Nanobody design against an Emiliania huxleyi PAS domain-containing protein

The target was a PAS domain-containing protein from Emiliania huxleyi: MASIVLDQGERIVAVNSAWTRLCGFSANEALGSSPKLLQGPKTDTREARAFAEACRLGSASTTLTNYRKDGSPFTHRIRSRRVLDASGRVYYLSEGREVHGGPAGR

The starting nanobody, numbered sequentially along its chain, was: EVQLVESGGGLVQTGGSLRLSCTASGSLSSFFLIGWYRQVPGTQYELVAGIFIGDLILYEDSVKGRFTISRDNAKNTLYLQMNSLKPEDTGMYYCAGTYLRTGETSWGQGTQVTVSS

A model of the two together, with the target as the first chain:
């Protein structure tokens, strides 16, 4: 599962290899950036903002048109949840995949 | 409850190395996040290195390239290899985990790391 961890400022602090294969960015390119690096002309930024707000309250899922490093669009289904480390610091764990046509959960 | 017991701390000279171990009484897969914390002088714990579910690894900026977190699931043991140690790394190091299903935490009792000049 393509996954990233965001810090409390919503900057990327970890990615896995599945994410780098899906999105086309290396870990070095992604670390320290906002997940907004995936947005492009057809990304519903109002939905992306609503998703981020819901994640700050606990957890959320969304489907967005996002863009790989090479500029190609893909349908990106994302589930994210807010987590606390043992010292009480906030992180967000986001899991995502590409979906191809059809309604969700068929 | 999974119990966590740390070992491997000690006194070492600047530039030296230590390997910390954290043995769990149960599966490390019970944790959404399992990691090493150190107490910053004055008040707070900080996450030094952690492993999230999905094998996502996070390091605190000041330890990147010097510390390596790993685990052995067959032995229910988490490790922290600490290389190129500095006096600033001196502190009590704790193994701690956040449970996948409840969000509750378990803490070890800590192991002291002291780095001399």
């Amino acid at each position: 599962m393509a996954s990233i961890v965001l810090d409390q400022g919503e900057r990327i602090v970890a990615v896995n290899s599945a994410w780098t294969r899906l999105c086309g960015f290396s870990a070095n390119e992604a670390l320290g950036s906002s997940p907004k690096l995936l947005q492009g002309p057809k990304t519903d930024t109002r939905e992306a903002r609503a998703f981020a707000e819901a994640c700050r309250l606990g957890s959320a899922s969304t489907t967005l048109t996002n863009y790989r490093k090479d500029g190609s669009p893909f349908t990106h289904r994302i589930r994210s949840r807010r987590v606390l480390d043992a010292s009480g610091r906030v992180y967000y764990l986001s899991e995502g995949r590409e979906v191809h046509g059809g309604p969700a959960g068929r | 409850e999974v119990q966590l017991v740390e070992s491997g701390g000690g006194l070492v000279q600047t530039g030296g190395s230590l390997r910390l171990s954290c043995t769990a009484s149960g599966s490390l897969s019970s944790f959404f996040l399992i990691g090493w914390y150190r107490q910053v002088p004055g008040t707070q714990y900080e996450l030094v290195a952690g492993i999230f579910i999905g094998d996502l690894i996070l390091y605190e900026d000041s330890v990147k390239g010097r510390f390596t977190i790993s685990r052995d699931n067959a032995k229910n043991t988490l490790y922290l290899q600490m290389n190129s140690l500095k006096p600033e790394d001196t502190g009590m190091y704790y193994c701690a985990g956040t449970y996948l299903r409840t969000g509750e935490t378990s803490w070890g009792q800590g192991t002291q790391v002291t780095v001399s000049s």

All structures and binding effects described here were computed, and none was measured.

1. The first candidate carried Ile57→Ser in the binder's CDR2, where isoleucine only grazed target Val13 and Ala14. Predicted affinity decreased, so the starting design remained the reference, the best design so far. Ser57 made no lasting contact and the binder shifted: its Phe32 and Leu33 reached target Tyr91, while its framework Tyr37 lost a hydrogen bond to the backbone of target Ala86. Isoleucine may have helped position CDR2.

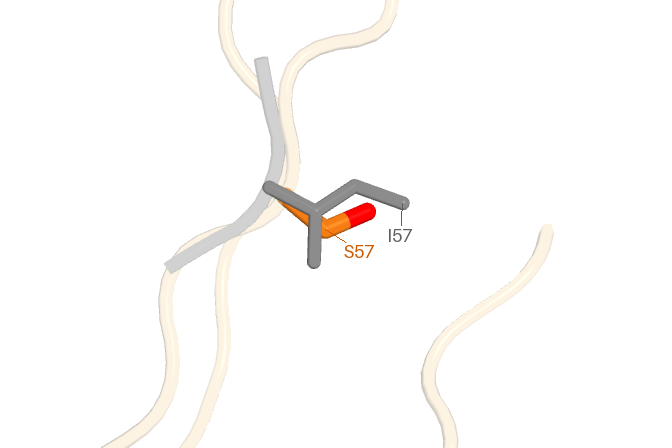
Ile57→Ser with the old binder overlaid on the new pose, the old side chain gray and the new orange; target residues, blue in close-ups, are too distant to appear. In every panel, a dashed line is a polar contact in that particular model; the text goes by what most predictions agree on, which may be fewer bonds.

2. Phe52→Tyr in CDR2 was paired with Ala96→Gly in CDR3. Phe52 had rested against target Val5 and Tyr91, while Ala96 brushed target Ala86. The modelled interaction got much weaker, and the binder could not be placed reliably. A hydroxyl in a nonpolar contact or a loosened CDR3 base could each have been responsible.

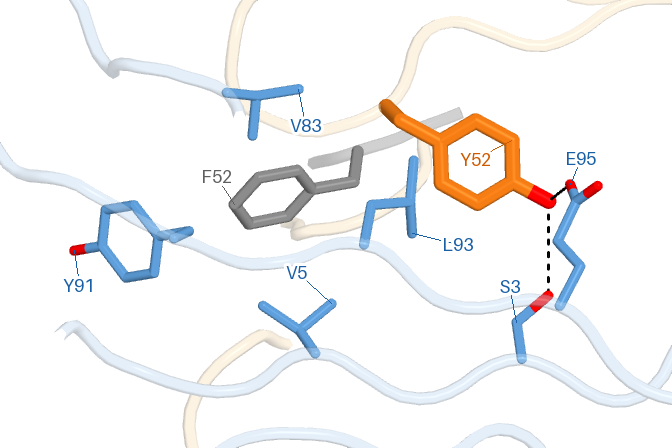
Phe52→Tyr among target residues including Val5, Val83, Tyr91 and Leu93.

3. Phe52→Tyr was next made alone, adding a hydroxyl to the ring that lay against target Val5 and Tyr91. Predicted affinity fell. Tyr52 traded Val5 for target Val13 and hydrogen-bonded to Tyr91, but the binder moved, separating its Phe32 from target Val83 and breaking its Tyr37 bond to target Ala86. Accommodating the hydroxyl apparently cost more than the new bond returned. The steeper fall in candidate 2 suggested that Gly96 had added harm of its own.

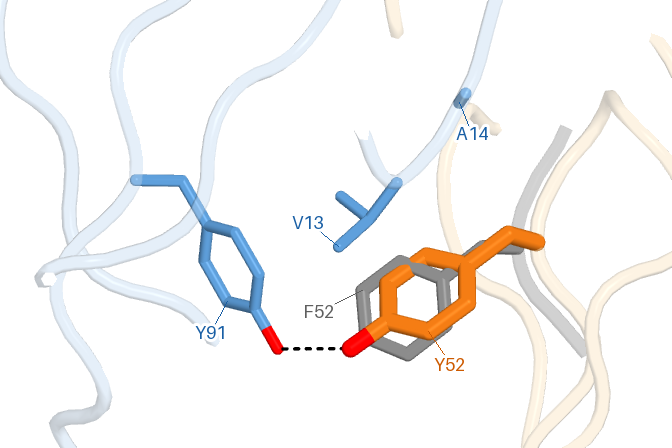
Phe52→Tyr beside target Val13, Ala14 and Tyr91, with the old binder overlaid on the new pose.

4. This candidate combined Leu58→Phe in CDR2 with Glu104→Lys in CDR3. Leu58 had sat against Val13 and Tyr91 on the target's strands, whereas Glu104 had no regular partner. There was a large decrease in predicted affinity. No dependable binding geometry emerged, so crowding by the ring could not be distinguished from an effect of the charge reversal.

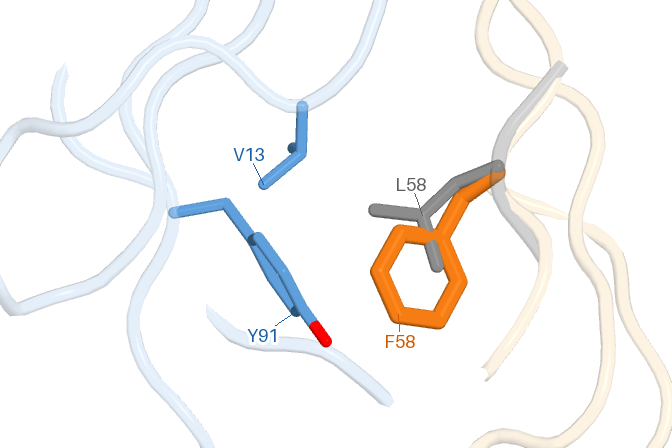
Leu58→Phe near target Val13 and Tyr91, with the candidate overlaid on the reference pose.

5. Phe52→Tyr, at the contact with target Val5 and Tyr91, was joined by Thr98→His in CDR3, where threonine lightly touched target Leu84, Asp85 and Ala86. The modelled interaction became far weaker, leaving the binder's position uncertain. Since Tyr52 alone had cost less, histidine probably added to the loss, perhaps because its ring was too large for that spot.

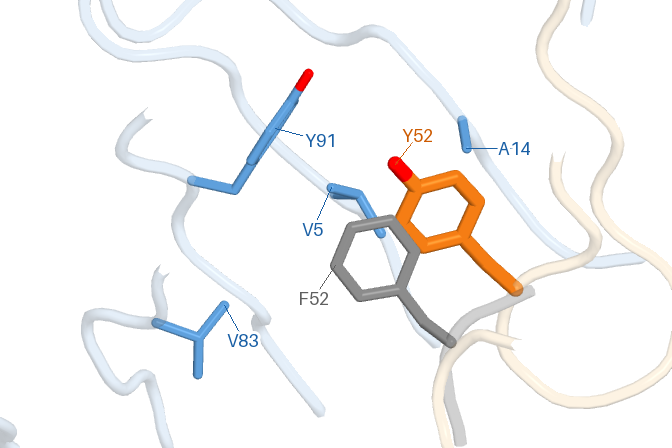
Phe52→Tyr with target Val5, Ala14, Val83 and Tyr91.

6. Leu33→Phe in CDR1 came with Leu56→Phe in CDR2. Leu33 had contacted target Asp85, and Leu56 had spanned target Ser3, Val5, Ala14, Val15 and Asn16. Predicted affinity dropped sharply. Phe33 kept its partner, but Phe56 moved to target Val13 and Leu31. In the shifted complex, binder Leu58 lost target Val13 and Tyr91, and a new salt bridge from binder Glu60 to target Arg89 evidently did not compensate. A poor fit for Phe56 seemed plausible, though neither swap was isolated.

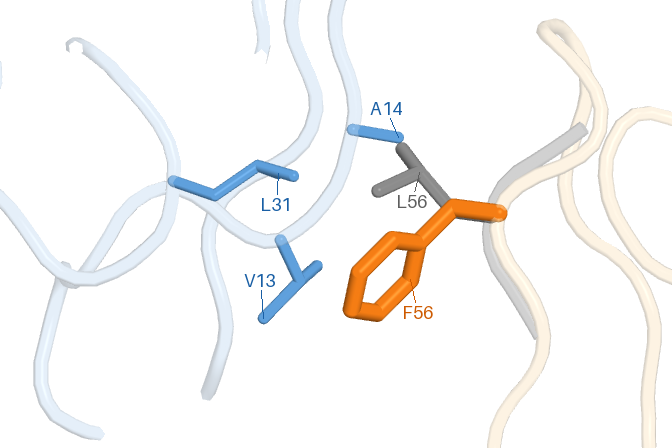
Leu56→Phe with target Val13, Ala14 and Leu31, the old binder overlaid on the new pose.

7. Thr98→Val exchanged a hydroxyl for a methyl on the side chain skimming target Leu84, Asp85 and Ala86. The result was a weaker modelled interaction. Val98 settled against Asp85, but the binder slid, losing its Tyr37 hydrogen bond and the contacts of its Phe52 with target Val5 and its Leu56 with target Ser3. Because valine and threonine are similar in shape, polarity probably mattered here.

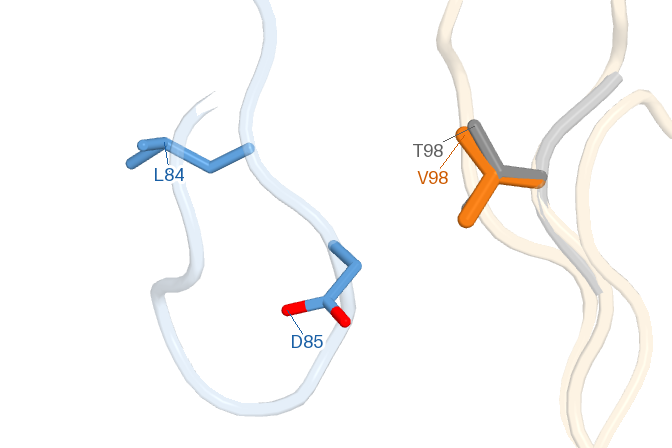
Thr98→Val beside target Leu84 and Asp85, with the old binder overlaid on the new pose.

8. Thr98→Asn put an amide at the same light contact with target Leu84, Asp85 and Ala86. Predicted affinity was essentially unchanged, and the starting design stayed the reference. Asn98 lay against Asp85 and hydrogen-bonded to the Leu84 backbone. The binder shifted and gave up the same contacts as with valine, so the new bond may have offset those losses.

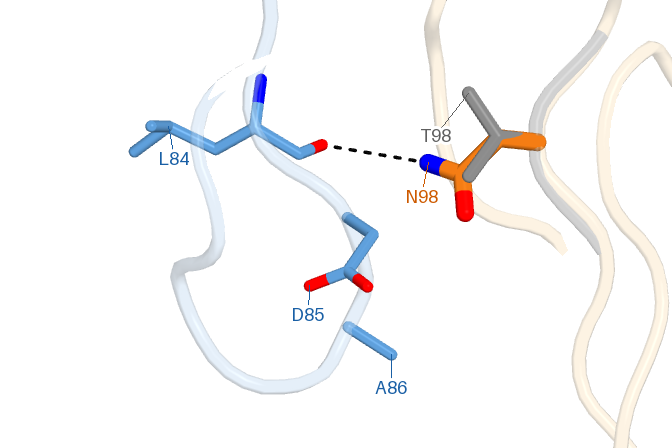
Thr98→Asn beside target Leu84, Asp85 and Ala86, with the old binder overlaid on the new pose.

9. In CDR1, Phe32→Arg replaced a ring that leaned on target Val83. The modelled interaction weakened greatly, and no trustworthy arrangement of the complex was found. A positive charge would probably be poorly suited to this site, between the target's nonpolar Val83 and Leu93 and close to its like-charged Arg81.

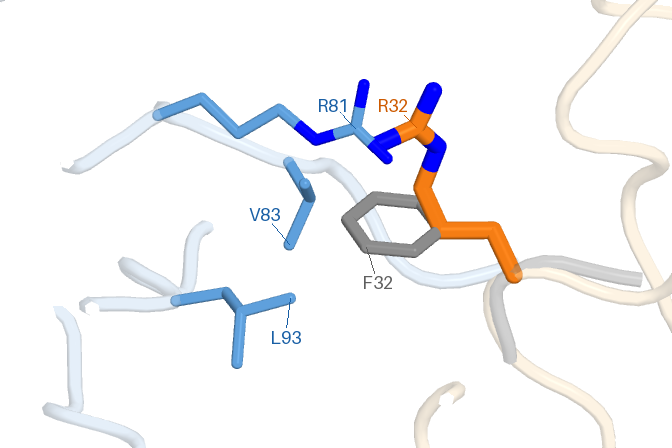
Phe32→Arg near target Arg81, Val83 and Leu93, with the candidate overlaid on the reference pose.

10. Phe32→Leu altered the contact with target Val83, while Leu56→Tyr altered the one with target Ser3, Val5 and Ala14 through Asn16. Together they decreased predicted affinity steeply. The complex was too uncertain for its contacts to be read. As in candidate 6, an aromatic ring at binder position 56 may have been too bulky, but Leu32 could also have contributed.

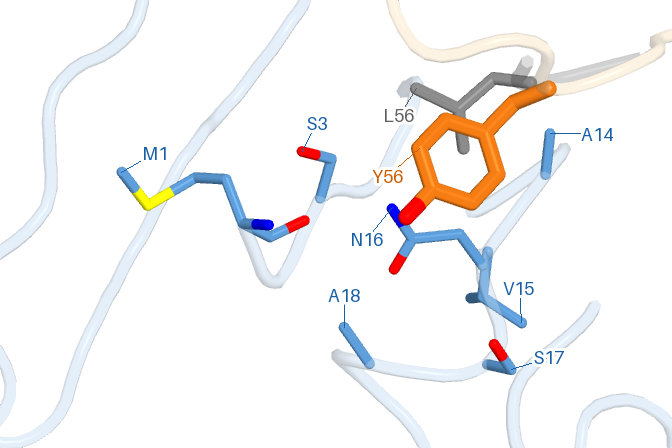
Leu56→Tyr near target residues including Ser3, Ala14, Val15 and Asn16, with the candidate overlaid on the reference pose.

11. Thr105→Ser removed a methyl group from a CDR3 residue resting on Ala86, in a target loop. The modelled interaction got stronger, and this candidate became the reference, so Ser105 was carried forward. Serine kept the Ala86 contact, and binder Thr98 gained a hydrogen bond to that residue's backbone. The smaller side chain may have let the target loop sit more comfortably against CDR3.

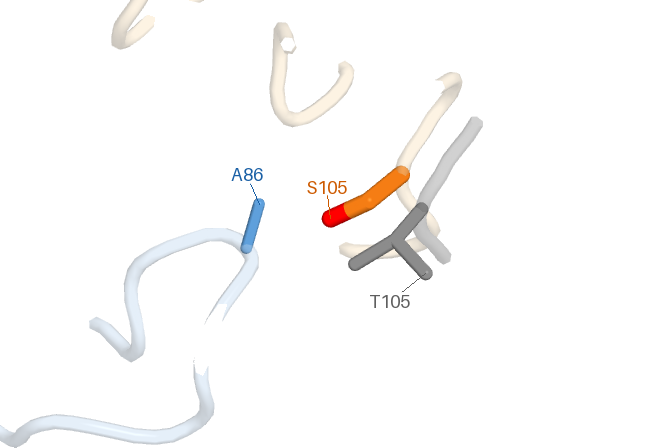
Thr105→Ser beside target Ala86.

12. Leu56→Ala shortened a side chain that, in the new reference, covered target Ser3 through Val5 and Ala14 through Asn16. Predicted affinity decreased. Ala56 held only the latter stretch, and the binder's framework Leu47 lost target Tyr91, although its Ile53 picked up target Leu93. The likely cost was the nonpolar surface that leucine had buried.

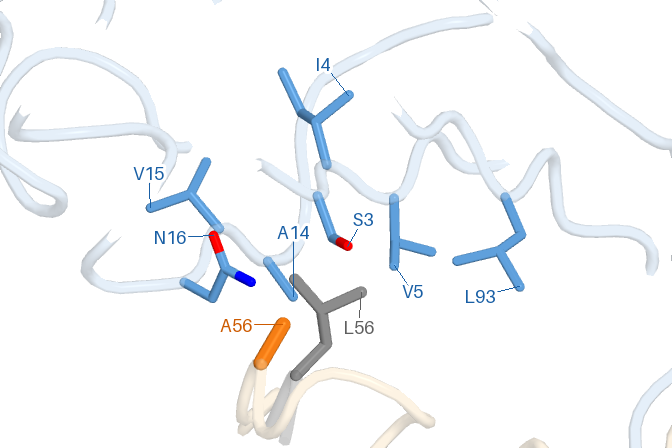
Leu56→Ala with target Ser3 through Val5, Ala14 through Asn16, and Leu93.

13. Leu58→Phe was made singly, at the contact with target Val13 and Tyr91. A much weaker modelled interaction followed, with no convincing placement of the binder. This swap could therefore have accounted for candidate 4 without the charge reversal. The space beside Val13 and Tyr91 seemed to accept a branched side chain more readily than a broad, rigid ring.

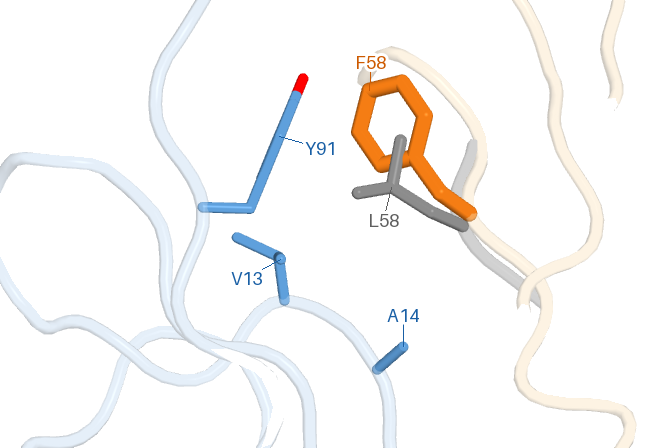
Leu58→Phe near target Val13, Ala14 and Tyr91, with the candidate overlaid on the reference pose.

14. Leu56→Ala was combined with Arg101→Glu in CDR3. Leu56 had bridged the target strands around Val5 and Ala14, while Arg101 had no persistent contact. Predicted affinity went down. Ala56 reached only target Ala14 and Val15, and Glu101 found no partner. The outcome resembled that of Ala56 alone, giving no sign that the charge reversal mattered much.

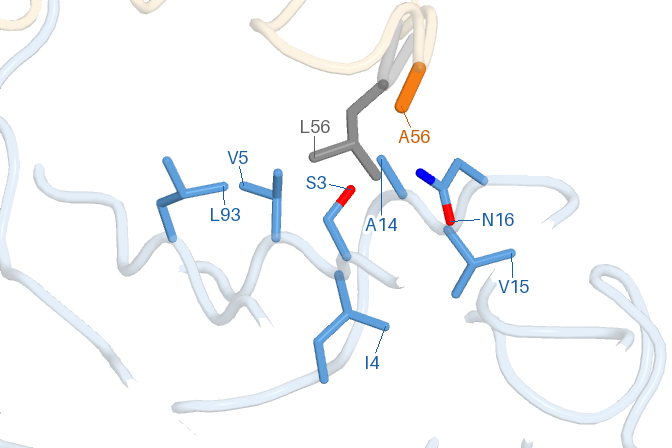
Leu56→Ala among target residues including Ser3, Val5, Ala14 and Val15.

15. Leu100→Gly removed a CDR3 side chain that had only glancing contact with target Arg81. The modelled interaction got far weaker, and the binder's orientation could not be established. So slight a contact did not explain the loss. Leucine may have supported the loop's shape, or glycine may have made it too flexible.

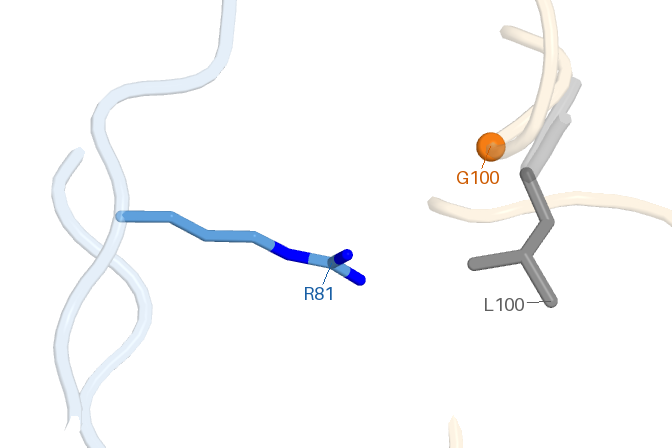
Leu100→Gly near target Arg81, with the candidate overlaid on the reference pose.

16. Phe32→Ile was paired with Leu56→Ala. Phe32 had leaned on target Val83, and Leu56 had covered target Ser3 through Val5 and Ala14 through Asn16. Predicted affinity increased, making this the reference. Ile32 fitted against target Arg81, Val83 and Leu93, while Ala56 kept Ala14 and Val15. The backbone of binder Leu100 gained a hydrogen bond to Arg81, and binder Thr98 moved its bond from the backbone of target Ala86 to that of Leu84. Since candidate 12 differed only by retaining Phe32, the gain pointed to isoleucine, whose branched shape probably suited the strand surface better. Whether Ala56 helped or hindered alongside it was not tested.

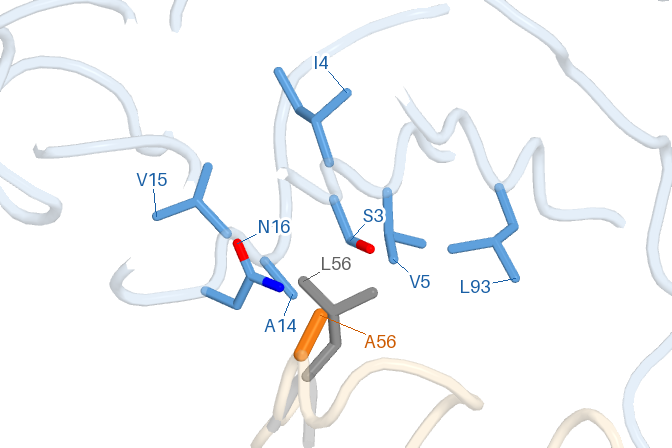
Leu56→Ala with nearby target residues including Val5, Ala14, Val15 and Leu93.

Candidate 16 was the best design overall, carrying Phe32→Ile, Leu56→Ala and Thr105→Ser. Its interface was confidently modelled, and its predicted affinity was far higher than that of the starting nanobody.

Its sequence was: EVQLVESGGGLVQTGGSLRLSCTASGSLSSFILIGWYRQVPGTQYELVAGIFIGDAILYEDSVKGRFTISRDNAKNTLYLQMNSLKPEDTGMYYCAGTYLRTGESSWGQGTQVTVSS

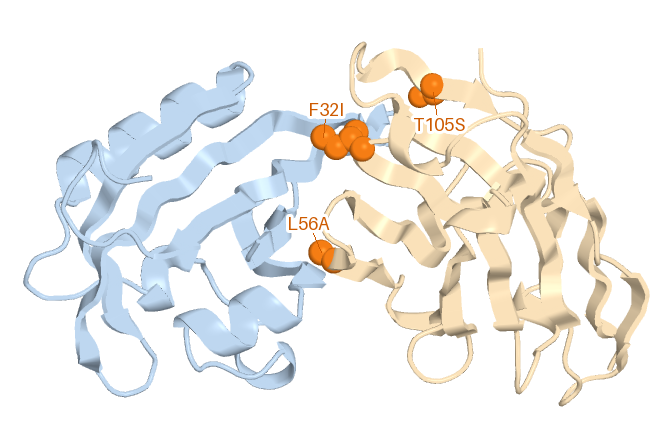
The whole final complex, with the target pale blue, the binder pale orange and the changed side chains Ile32, Ala56 and Ser105 as orange spheres.

The predictions favored a binder that covered the target's strands with well-fitted nonpolar side chains. That meant a branched Ile32 against target Arg81, Val83 and Leu93, an unsubstituted Phe52 ring against target Val5, Tyr91 and Leu93, and Leu47 and Leu58 around target Tyr91. Binder position 56 fared best with an aliphatic residue beside target Ala14 and Val15, with alanine appearing in an improved design only alongside Ile32.

Around target Leu84 through Ser87, the models favored keeping binder Leu33 and the framework aromatics Tyr37 and Trp107, with a small Ser105 and a compact polar residue at position 98. Hydrogen bonds ran from binder Tyr37 and Thr98 to the target's backbone, and from the backbones of binder Gly54 and Leu100 to target Asn16 and Arg81, respectively.

In the binder, the predictions argued against arginine at 32, tyrosine at 52, phenylalanine at 58 and valine at 98. Aromatics at 56, glycine at 96 and histidine at 98 also looked unfavorable, though they were seen only in paired swaps. Ile57 and Leu100 were best retained, since shrinking either decreased predicted affinity even though their side chains hardly met the target.